Changing a minibinder for ribose-phosphate diphosphokinase

The target is ribose-phosphate diphosphokinase from Desulfosarcina cetonica.

Target sequence: MVGNVAGRDAVIFEDEISTGGTLISTIETLRAAGARTVHAGAVHGVLCGPAIERLRDAPIDSIVVTNTVHVAPAKRLDKLTVLTVAPLFASAIERIHSGESVGALFE

Starting binder sequence: DSLADMMKEVLAEQVGEELEKRFPPEEAEELKKYLPELFDEFFEEIEERRRRKGRPDSPRSLYDDFMDVFFGDQAKLLDMLEKLVRRFRRRNS

Predicted structure:
Amino acid sequence: MVGNVAGRDAVIFEDEISTGGTLISTIETLRAAGARTVHAGAVHGVLCGPAIERLRDAPIDSIVVTNTVHVAPAKRLDKLTVLTVAPLFASAIERIHSGESVGALFE
Amino acid sequence: DSLADMMKEVLAEQVGEELEKRFPPEEAEELKKYLPELFDEFFEEIEERRRRKGRPDSPRSLYDDFMDVFFGDQAKLLDMLEKLVRRFRRRNS
């Protein structure tokens, strides 16, 4: 057991969420230790196999992934947020650096 | 707050990956050093707006306010990005 999470907010960061098995185990451990809220983030939301069923039922407050892996509409949950703006941030930085207009990025 | 911190971390990682596609490796690594400050500033603006509106603290409303600032306040977004590029250029000129 690492630290005291009782009554505190817990955050889990991973490179990817695939079938969700390991994430579910971590969520349950944190909740058993008394975490008030539990949030998870991953760059890659593979979300394959039983992942969506597991996450829907899990005692987790929010999950954030990005659009590096396509998240089909059938995989969407109220607790799941898919961040899609990182390519636009990077493209805007590139255009400002080169002296180009950024207006076209927001068409 | 813990949700905002998670979103900043996920965004910084993905934006860093996208920068690696657009810039030479040394420049991408240097630009990535400014991402935490960029996202700290961006999320502070979101928090300020949420406090003024009195919105409940929820994952959905935070994401909605994020998108409102990103797409709805281009002048502020561009100011933040121009500061980042200016700092990058000053160190690499």

All structures and binding outcomes here are computed predictions, and none has been measured.

1. Q: The reference, meaning the best design so far, is initially the starting binder. Its Val10, in helix 1, touches target Phe13 and Gly41. Should I expect V10L to boost binding? A: Yes, a boost is likely. Leu10 also reaches target Ala42, Val43, Val64 and Leu83, so the longer side chain probably fills this greasy patch better. This mutant becomes the reference.

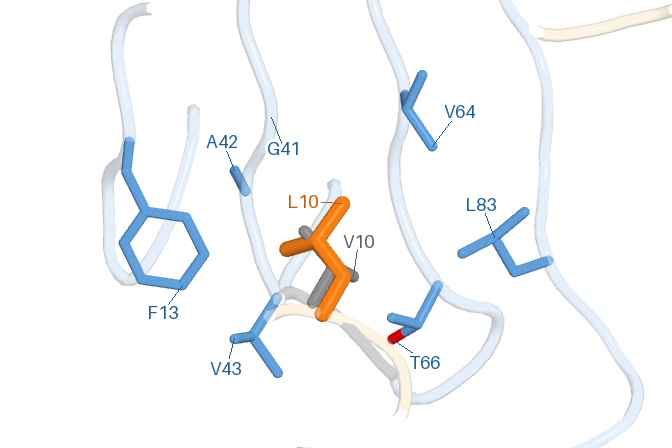
V10L beside target Phe13, Val43, Val64 and Leu83, with the old side chain gray, the new one orange and target residues blue. Dashes in these pictures mark polar contacts in a single prediction; a bond that most other predictions lack is treated as absent in the text.

2. Q: Tyr63, in binder helix 3, rests on target Thr81 and Leu83 and hydrogen-bonds to Thr84 and the backbone at Thr84 and Val85. Does Y63L make the association less stable? A: Yes, it is predicted to be less stable. Leu63 only grazes target Thr81, probably because it lacks tyrosine's reach and hydroxyl. The reference stays.

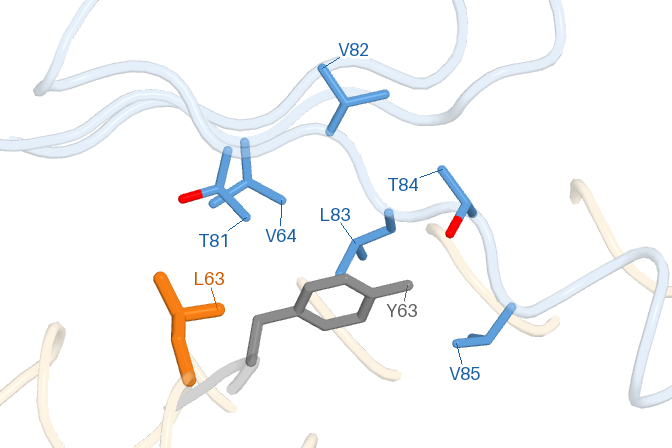
Y63L with target Thr81, Leu83, Thr84 and Val85.

3. Q: Leu81, in binder helix 4, lies against target Phe89, Ile93 and Ile96. True or false: L81E strengthens binding. A: False; predicted binding gets much weaker. The binder shifts, and Glu81 forms a salt bridge with target Arg95. That apparently cannot repay the loss of hydrophobic packing, and the change is dropped.

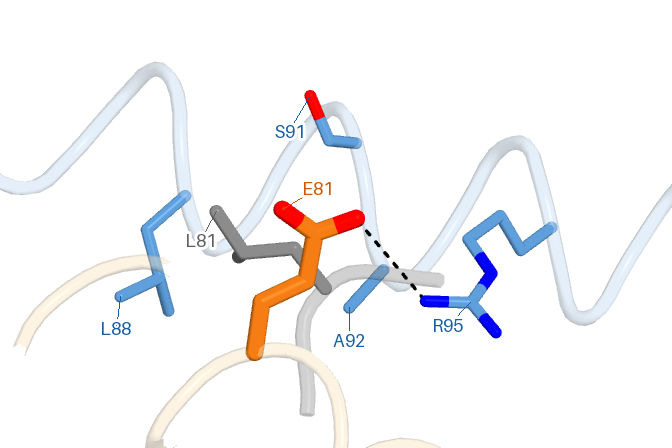
L81E near target Ala92 and Arg95, with the old binder overlaid on the new pose.

4. Q: Binder loop residue Arg60 hydrogen-bonds to the target's Asp78 backbone, Phe71 (helix 3) meets target Leu88 and Phe106, and Leu78 (helix 4) meets target Val102. What happens to binding with R60K, F71Y and L78I? A: It probably improves. Lys60 skims target Thr81, Tyr71 touches Phe106 and Ile78 keeps Val102. These contacts do not explain the gain, but all three changes enter the reference.

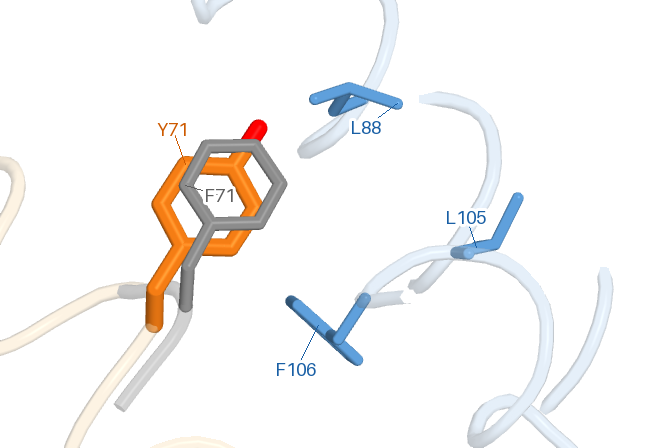
F71Y with target Leu88, Leu105 and Phe106.

5. Q: In binder helix 1, Leu3 touches target His39, Glu13 touches Val43, and Glu18 touches Pro87 and Ala90; binder Leu81 meets target Phe89, Ile93 and Ile96. Should I expect L3F, E13Q, E18R and L81I to boost binding? A: No, expect a steep decline. Phe3 moves to target Ser62 and Val64, Gln13 adds Phe13, Arg18 keeps its neighbors, and Ile81 trades Phe89 for Ala92. Disturbed packing may contribute, though no change is isolated. The reference stands.

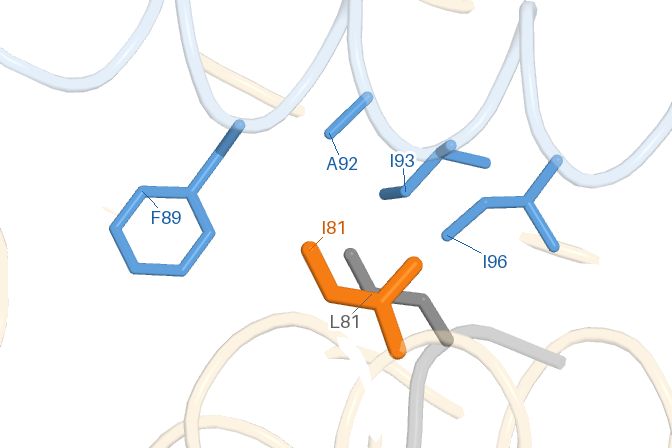
L81I with target Phe89, Ala92, Ile93 and Ile96.

6. Q: Binder Leu10 fills the patch around target Val43 and Val64, Tyr63 bonds to target Thr84, and Phe88 (helix 4) touches target His97. Do L10W, Y63M and F88Y make the association less stable? A: Yes, far less stable in the prediction. Trp10 spreads to target Val65 and Thr66 but leaves Gly41 and Leu83, Met63 touches only Val64, and Tyr88 keeps His97. Extra bulk at 10 and lost hydrogen bonds at 63 are both plausible causes. None is kept.

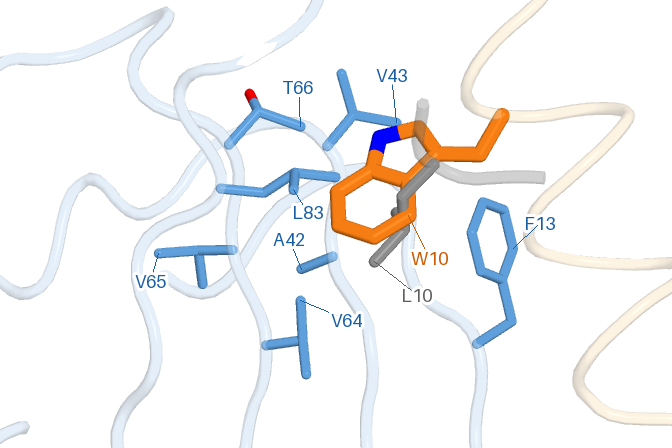
L10W with target Phe13, Val43, Val64, Val65 and Thr66.

7. Q: In binder helix 1, Leu3 touches target His39, Met6 covers Val11, Ala40, Gly41 and Val64, and Glu9 touches Phe13; Leu31 (helix 2) meets target Ile93. True or false: L3I, M6I, E9R and L31Y strengthen binding. A: True, predicted binding improves. Ile3 and Arg9 keep their partners, Ile6 gains target Phe13 and His39 while leaving Gly41, and Tyr31 adds a hydrogen bond to target His97. That bond or a closer fit to the target's strands may help. All four join the reference.

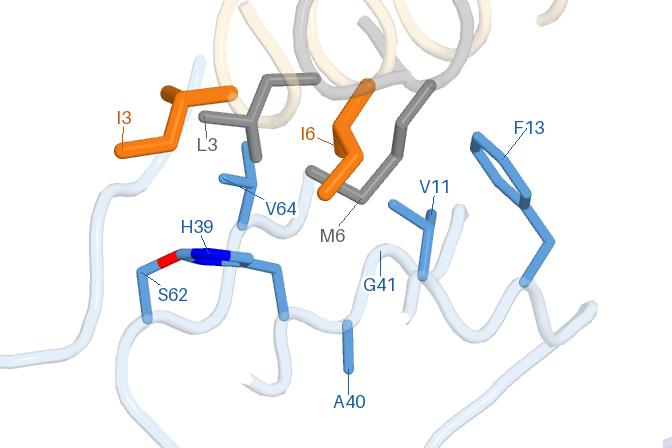
M6I and L3I with target Val11, Phe13, His39 and Val64.

8. Q: Binder Tyr31 bonds to target His97 and Arg89 (helix 4) to its backbone; Phe42 (helix 2) touches target Phe89, and Phe70 (helix 3) meets Val85, Leu88, Phe89 and Phe106. What happens to binding with Y31W, F42M, F70L and R89H? A: It probably stays level. Trp31 loses the hydrogen bond, His89 makes one to target His97, and Met42 and Leu70 keep their partners. Largely preserved packing may explain the tolerance. The reference is unchanged.

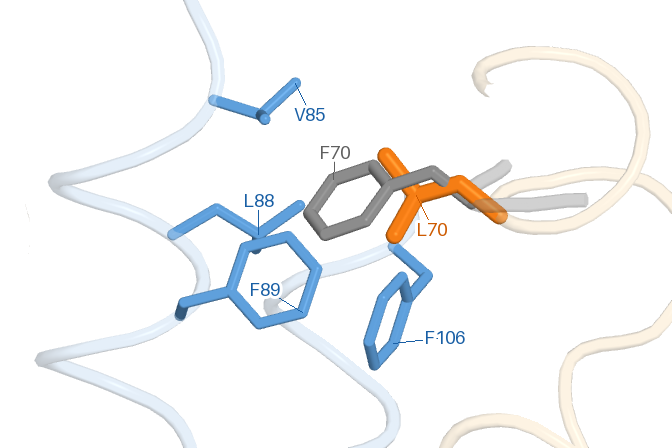
F70L with target Val85, Leu88, Phe89 and Phe106.

9. Q: Binder Leu10 sits in the target's Val43–Val64 patch, Glu82 (helix 4) touches target Ile96, and Arg89 bonds to the target's His97 backbone. Should I expect L10R, E82K and R89Q to boost binding? A: No, expect a large decline. Arg10 finds no lasting partner, Lys82 keeps target Ile96 and Gln89 only brushes His97. Binder Ile6 also loses much of its packing, suggesting that charge at 10 unseats this end of helix 1. The mutant is set aside.

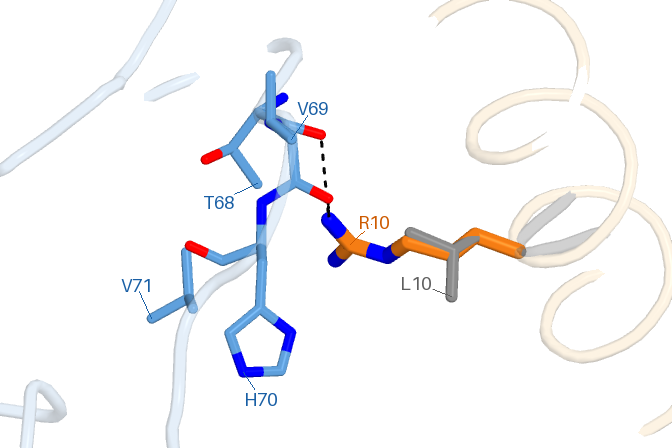
L10R near target Thr68, Val69 and His70, with the old binder overlaid on the new pose.

10. Q: Binder Ile6 covers target Val11, Phe13, His39, Ala40 and Val64; Glu18 meets target Pro87 and Ala90, and Leu81 meets Phe89, Ile93 and Ile96. Do I6V, E18R and L81F make the association less stable? A: Yes, the modelled association is much less stable. Val6 loses target His39 and Ala40, Arg18 keeps its partners and Phe81 adds Ala92. As in mutant 5, E18R accompanies a change at 81, so charge and fit cannot be separated. The reference holds.

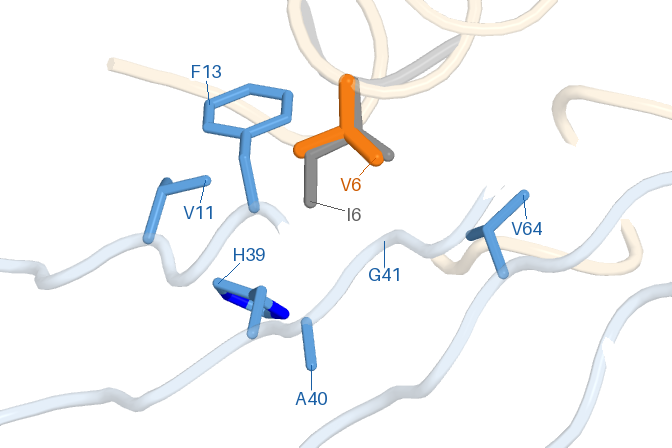
I6V with target Val11, Phe13, His39, Ala40 and Val64.

11. Q: Binder Glu17 (helix 1) grazes target Val43 and Thr68, Lys60 grazes target Asp78 and Leu80, and Gln74 (helix 4) touches target Phe106. True or false: E17A, K60R and Q74H strengthen binding. A: False; predicted binding is essentially unchanged. Ala17 and Arg60 make no persistent contact, while His74 keeps target Phe106. The lost contacts were probably too marginal to matter. Nothing is carried forward.

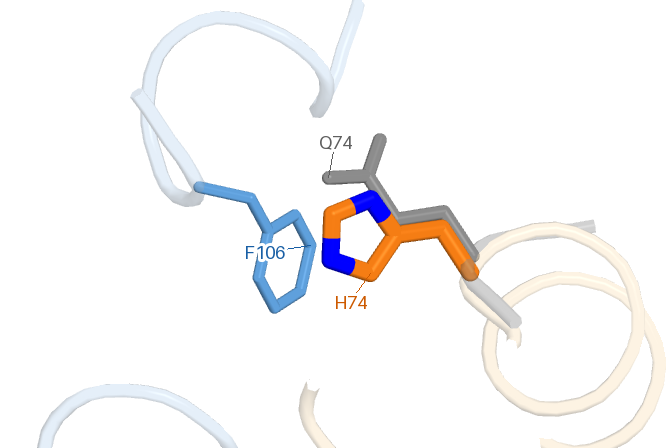
Q74H with target Phe106.

12. Q: Asp5, in binder helix 1, hardly reaches target Phe13. What happens to binding with D5E? A: It probably stays level. Glu5 has the same charge and the same faint contact, so the target likely sees little difference. The reference keeps Asp5.

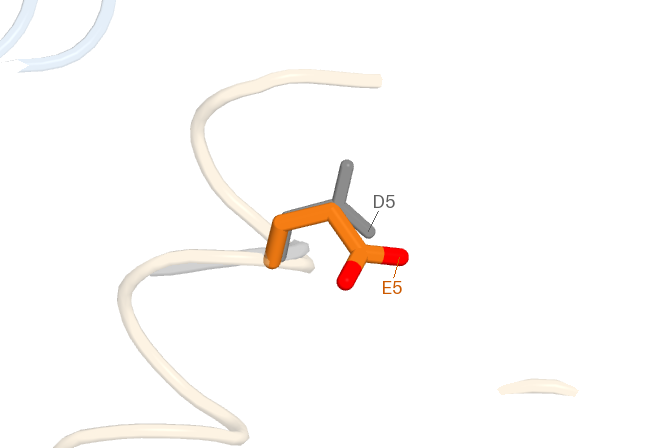
D5E, with no target residue close enough to draw.

13. Q: Binder Arg89 hydrogen-bonds to the backbone of target His97. Should I expect R89K to boost binding? A: No, expect no change. Lys89 makes the same bond and also leans on target His97, so lysine seems an adequate substitute. The reference keeps Arg89.

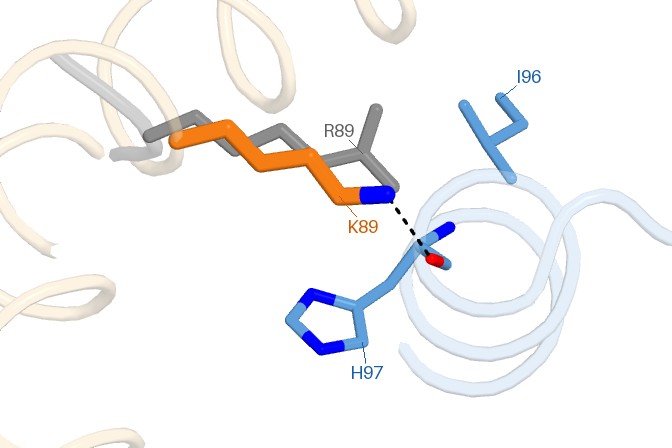
R89K with target Ile96 and His97.

14. Q: Binder Phe39 (helix 2) touches target Phe89; Tyr63 rests on target Thr81 and Leu83, bonding to Thr84 and the Val82 backbone; Tyr71 meets target Leu88 and Phe106. Do F39Y, Y63Q and Y71I make the association less stable? A: Yes, a large loss of stability is predicted. Tyr39 and Ile71 lose steady contact, while Gln63 bonds to the target backbone at Val82 and Thr84. Those bonds apparently cannot offset the combined loss of aromatic packing. The reference remains.

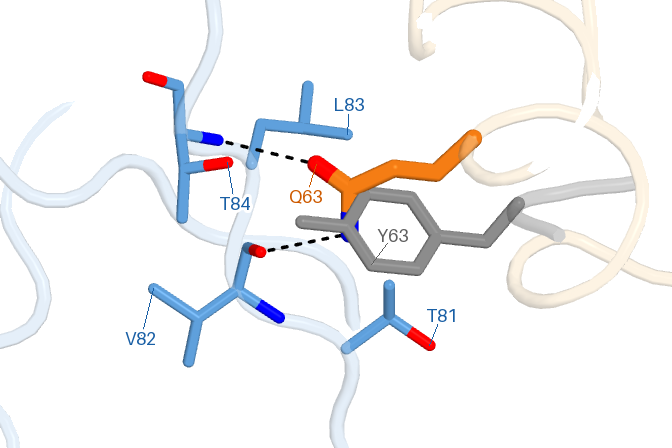
Y63Q with target Thr81, Val82, Leu83 and Thr84.

15. Q: In binder helix 1, Ser2 touches target His39, Arg9 touches Phe13 and Glu13 touches Val43. True or false: S2A, R9E and E13I strengthen binding. A: False; computed binding is about the same. Each keeps its partner, and Ile13 adds target Phe13. These positions seem permissive, even to a charge reversal at 9. The changes are not adopted.

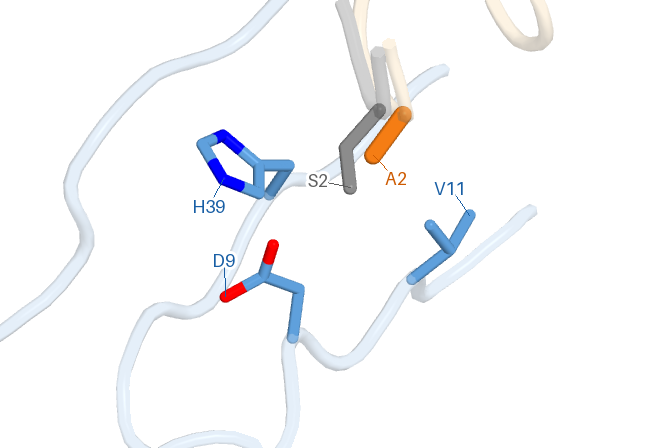
S2A with target Asp9, Val11 and His39.

16. Q: Gln14, in binder helix 1, nestles against target Thr66, Thr68 and Ala86 and hydrogen-bonds to Asn67. What happens to binding with Q14E? A: It probably deteriorates. Glu14 keeps the packing but loses the bond, likely because a carboxylate cannot donate hydrogen bonds as an amide can; burying its charge may also cost. Gln14 stays.

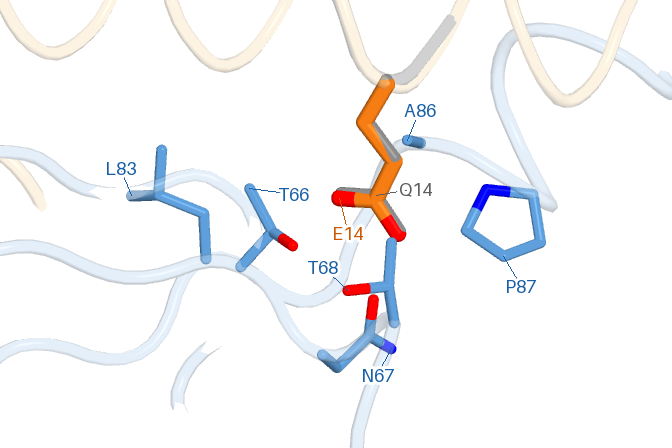
Q14E with target Thr66, Asn67, Thr68 and Ala86.

17. Q: Binder Leu10 occupies the target's Val43–Val64 patch, Phe66 (helix 3) meets target Val85 and Phe89, and Arg89 bonds to the target's His97 backbone. Should I expect L10D, F66L and R89L to boost binding? A: No, expect a sharp decline. The binder moves: Asp10 only grazes target His70, Leu66 loses contact and Leu89 skims His97. As in mutant 9, charge at 10 coincides with lost packing by binder Ile6, though the other changes may contribute. None is retained.

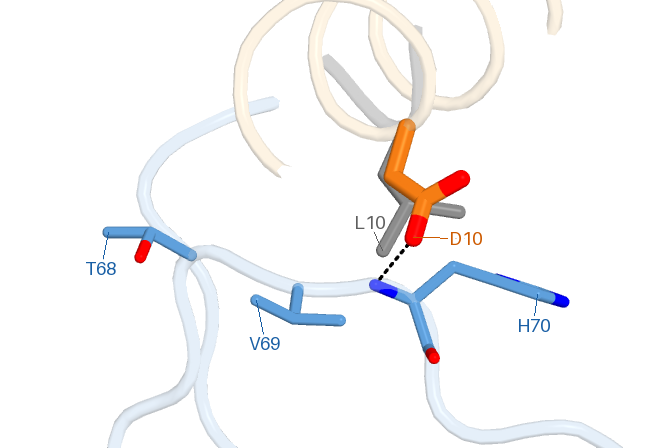
L10D near target Thr68, Val69 and His70, with the old binder overlaid on the new pose.

18. Q: In binder helix 1, Arg9 touches target Phe13, Leu10 fills the Val43–Val64 patch, and Arg22 hydrogen-bonds to target Ser91 and forms a salt bridge with Glu94. Do R9W, L10F and R22K make the association less stable? A: Yes, it is predicted to be far less stable. Trp9 and Lys22 preserve those interactions, but Phe10 trades target Val43 for Phe13, and binder Gln14 loses its bond to target Asn67. The added rings may crowd helix 1. The reference stays.

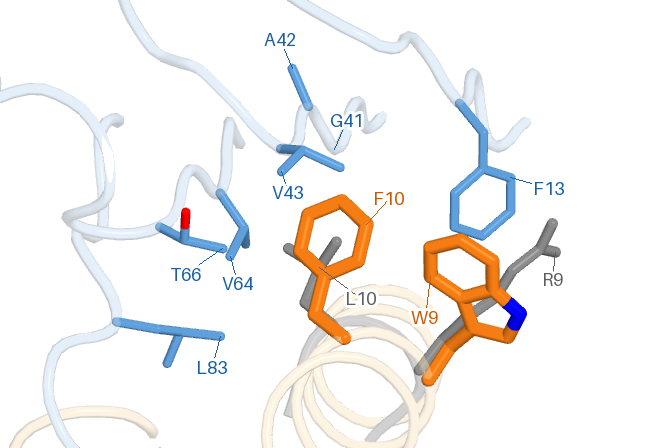
L10F and R9W with target Phe13, Val43, Val64 and Leu83.

19. Q: In binder helix 1, Val15 meets target Ala86 and Phe89, and Glu18 meets Pro87 and Ala90; Arg89 bonds to the target's His97 backbone. True or false: V15A, E18D and R89Q strengthen binding. A: False; predicted binding gets much weaker. Ala15 loses target Phe89, Asp18 loses Ala90 and Gln89 loses the bond. The shorter side chains probably leave gaps along the target helix. The mutant is discarded.

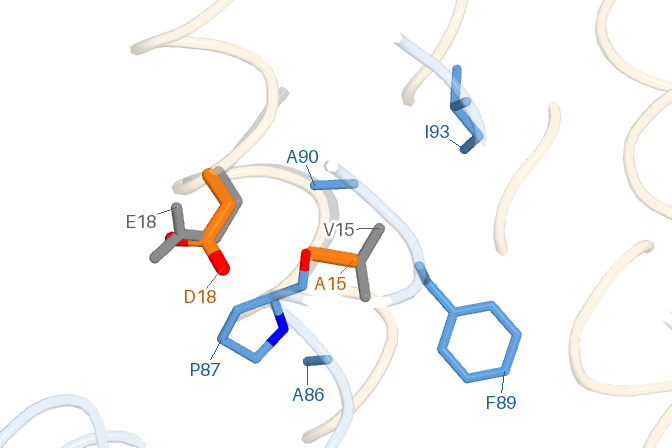
E18D and V15A with target Ala86, Pro87, Phe89 and Ala90.

The best design is mutant 7, carrying L3I, M6I, E9R, V10L, L31Y, R60K, F71Y and L78I. It is predicted to bind far better than the starting binder, with a confidently modelled interface.

Final binder sequence: DSIADIMKRLLAEQVGEELEKRFPPEEAEEYKKYLPELFDEFFEEIEERRRRKGRPDSPKSLYDDFMDVFYGDQAKLIDMLEKLVRRFRRRNS

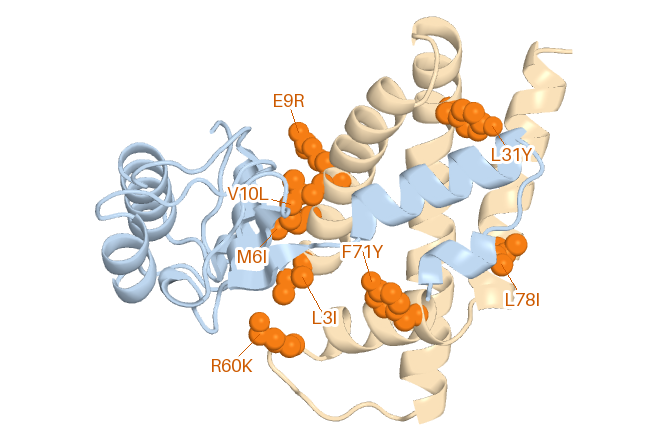
The final complex, with the target pale blue, the binder pale orange and side chains that differ from the start as orange spheres.

The predictions favor hydrophobic coverage of two target surfaces. On the strands and loop around target Val11, Val43, Val64 and Leu83, they favor binder Leu10 and, less certainly, Ile6. On the helical face around target Val85, Phe89, Ile93 and Ile96, they favor Leu81, with binder Val15, Phe39, Phe66 and a large hydrophobic residue at 70 alongside, and an aromatic ring at 71 near target Phe106.

Among polar contacts, they favor binder Tyr63, which both packs and bonds near target Thr84, and neutral Gln14 facing target Asn67. The best design also pairs binder Arg22 with target Glu94 and Tyr31 with His97, though neither is tested alone. Binder positions 2, 5, 9, 13, 17, 60 and 74 appear tolerant, as does lysine at 89.

The predictions argue against L81E, Y63L and Q14E individually. On evidence from combined changes only, they also disfavor charged or aromatic residues at binder position 10, other replacements at 63 or 81, shrinking residue 15, and replacing Glu18 with arginine or aspartate.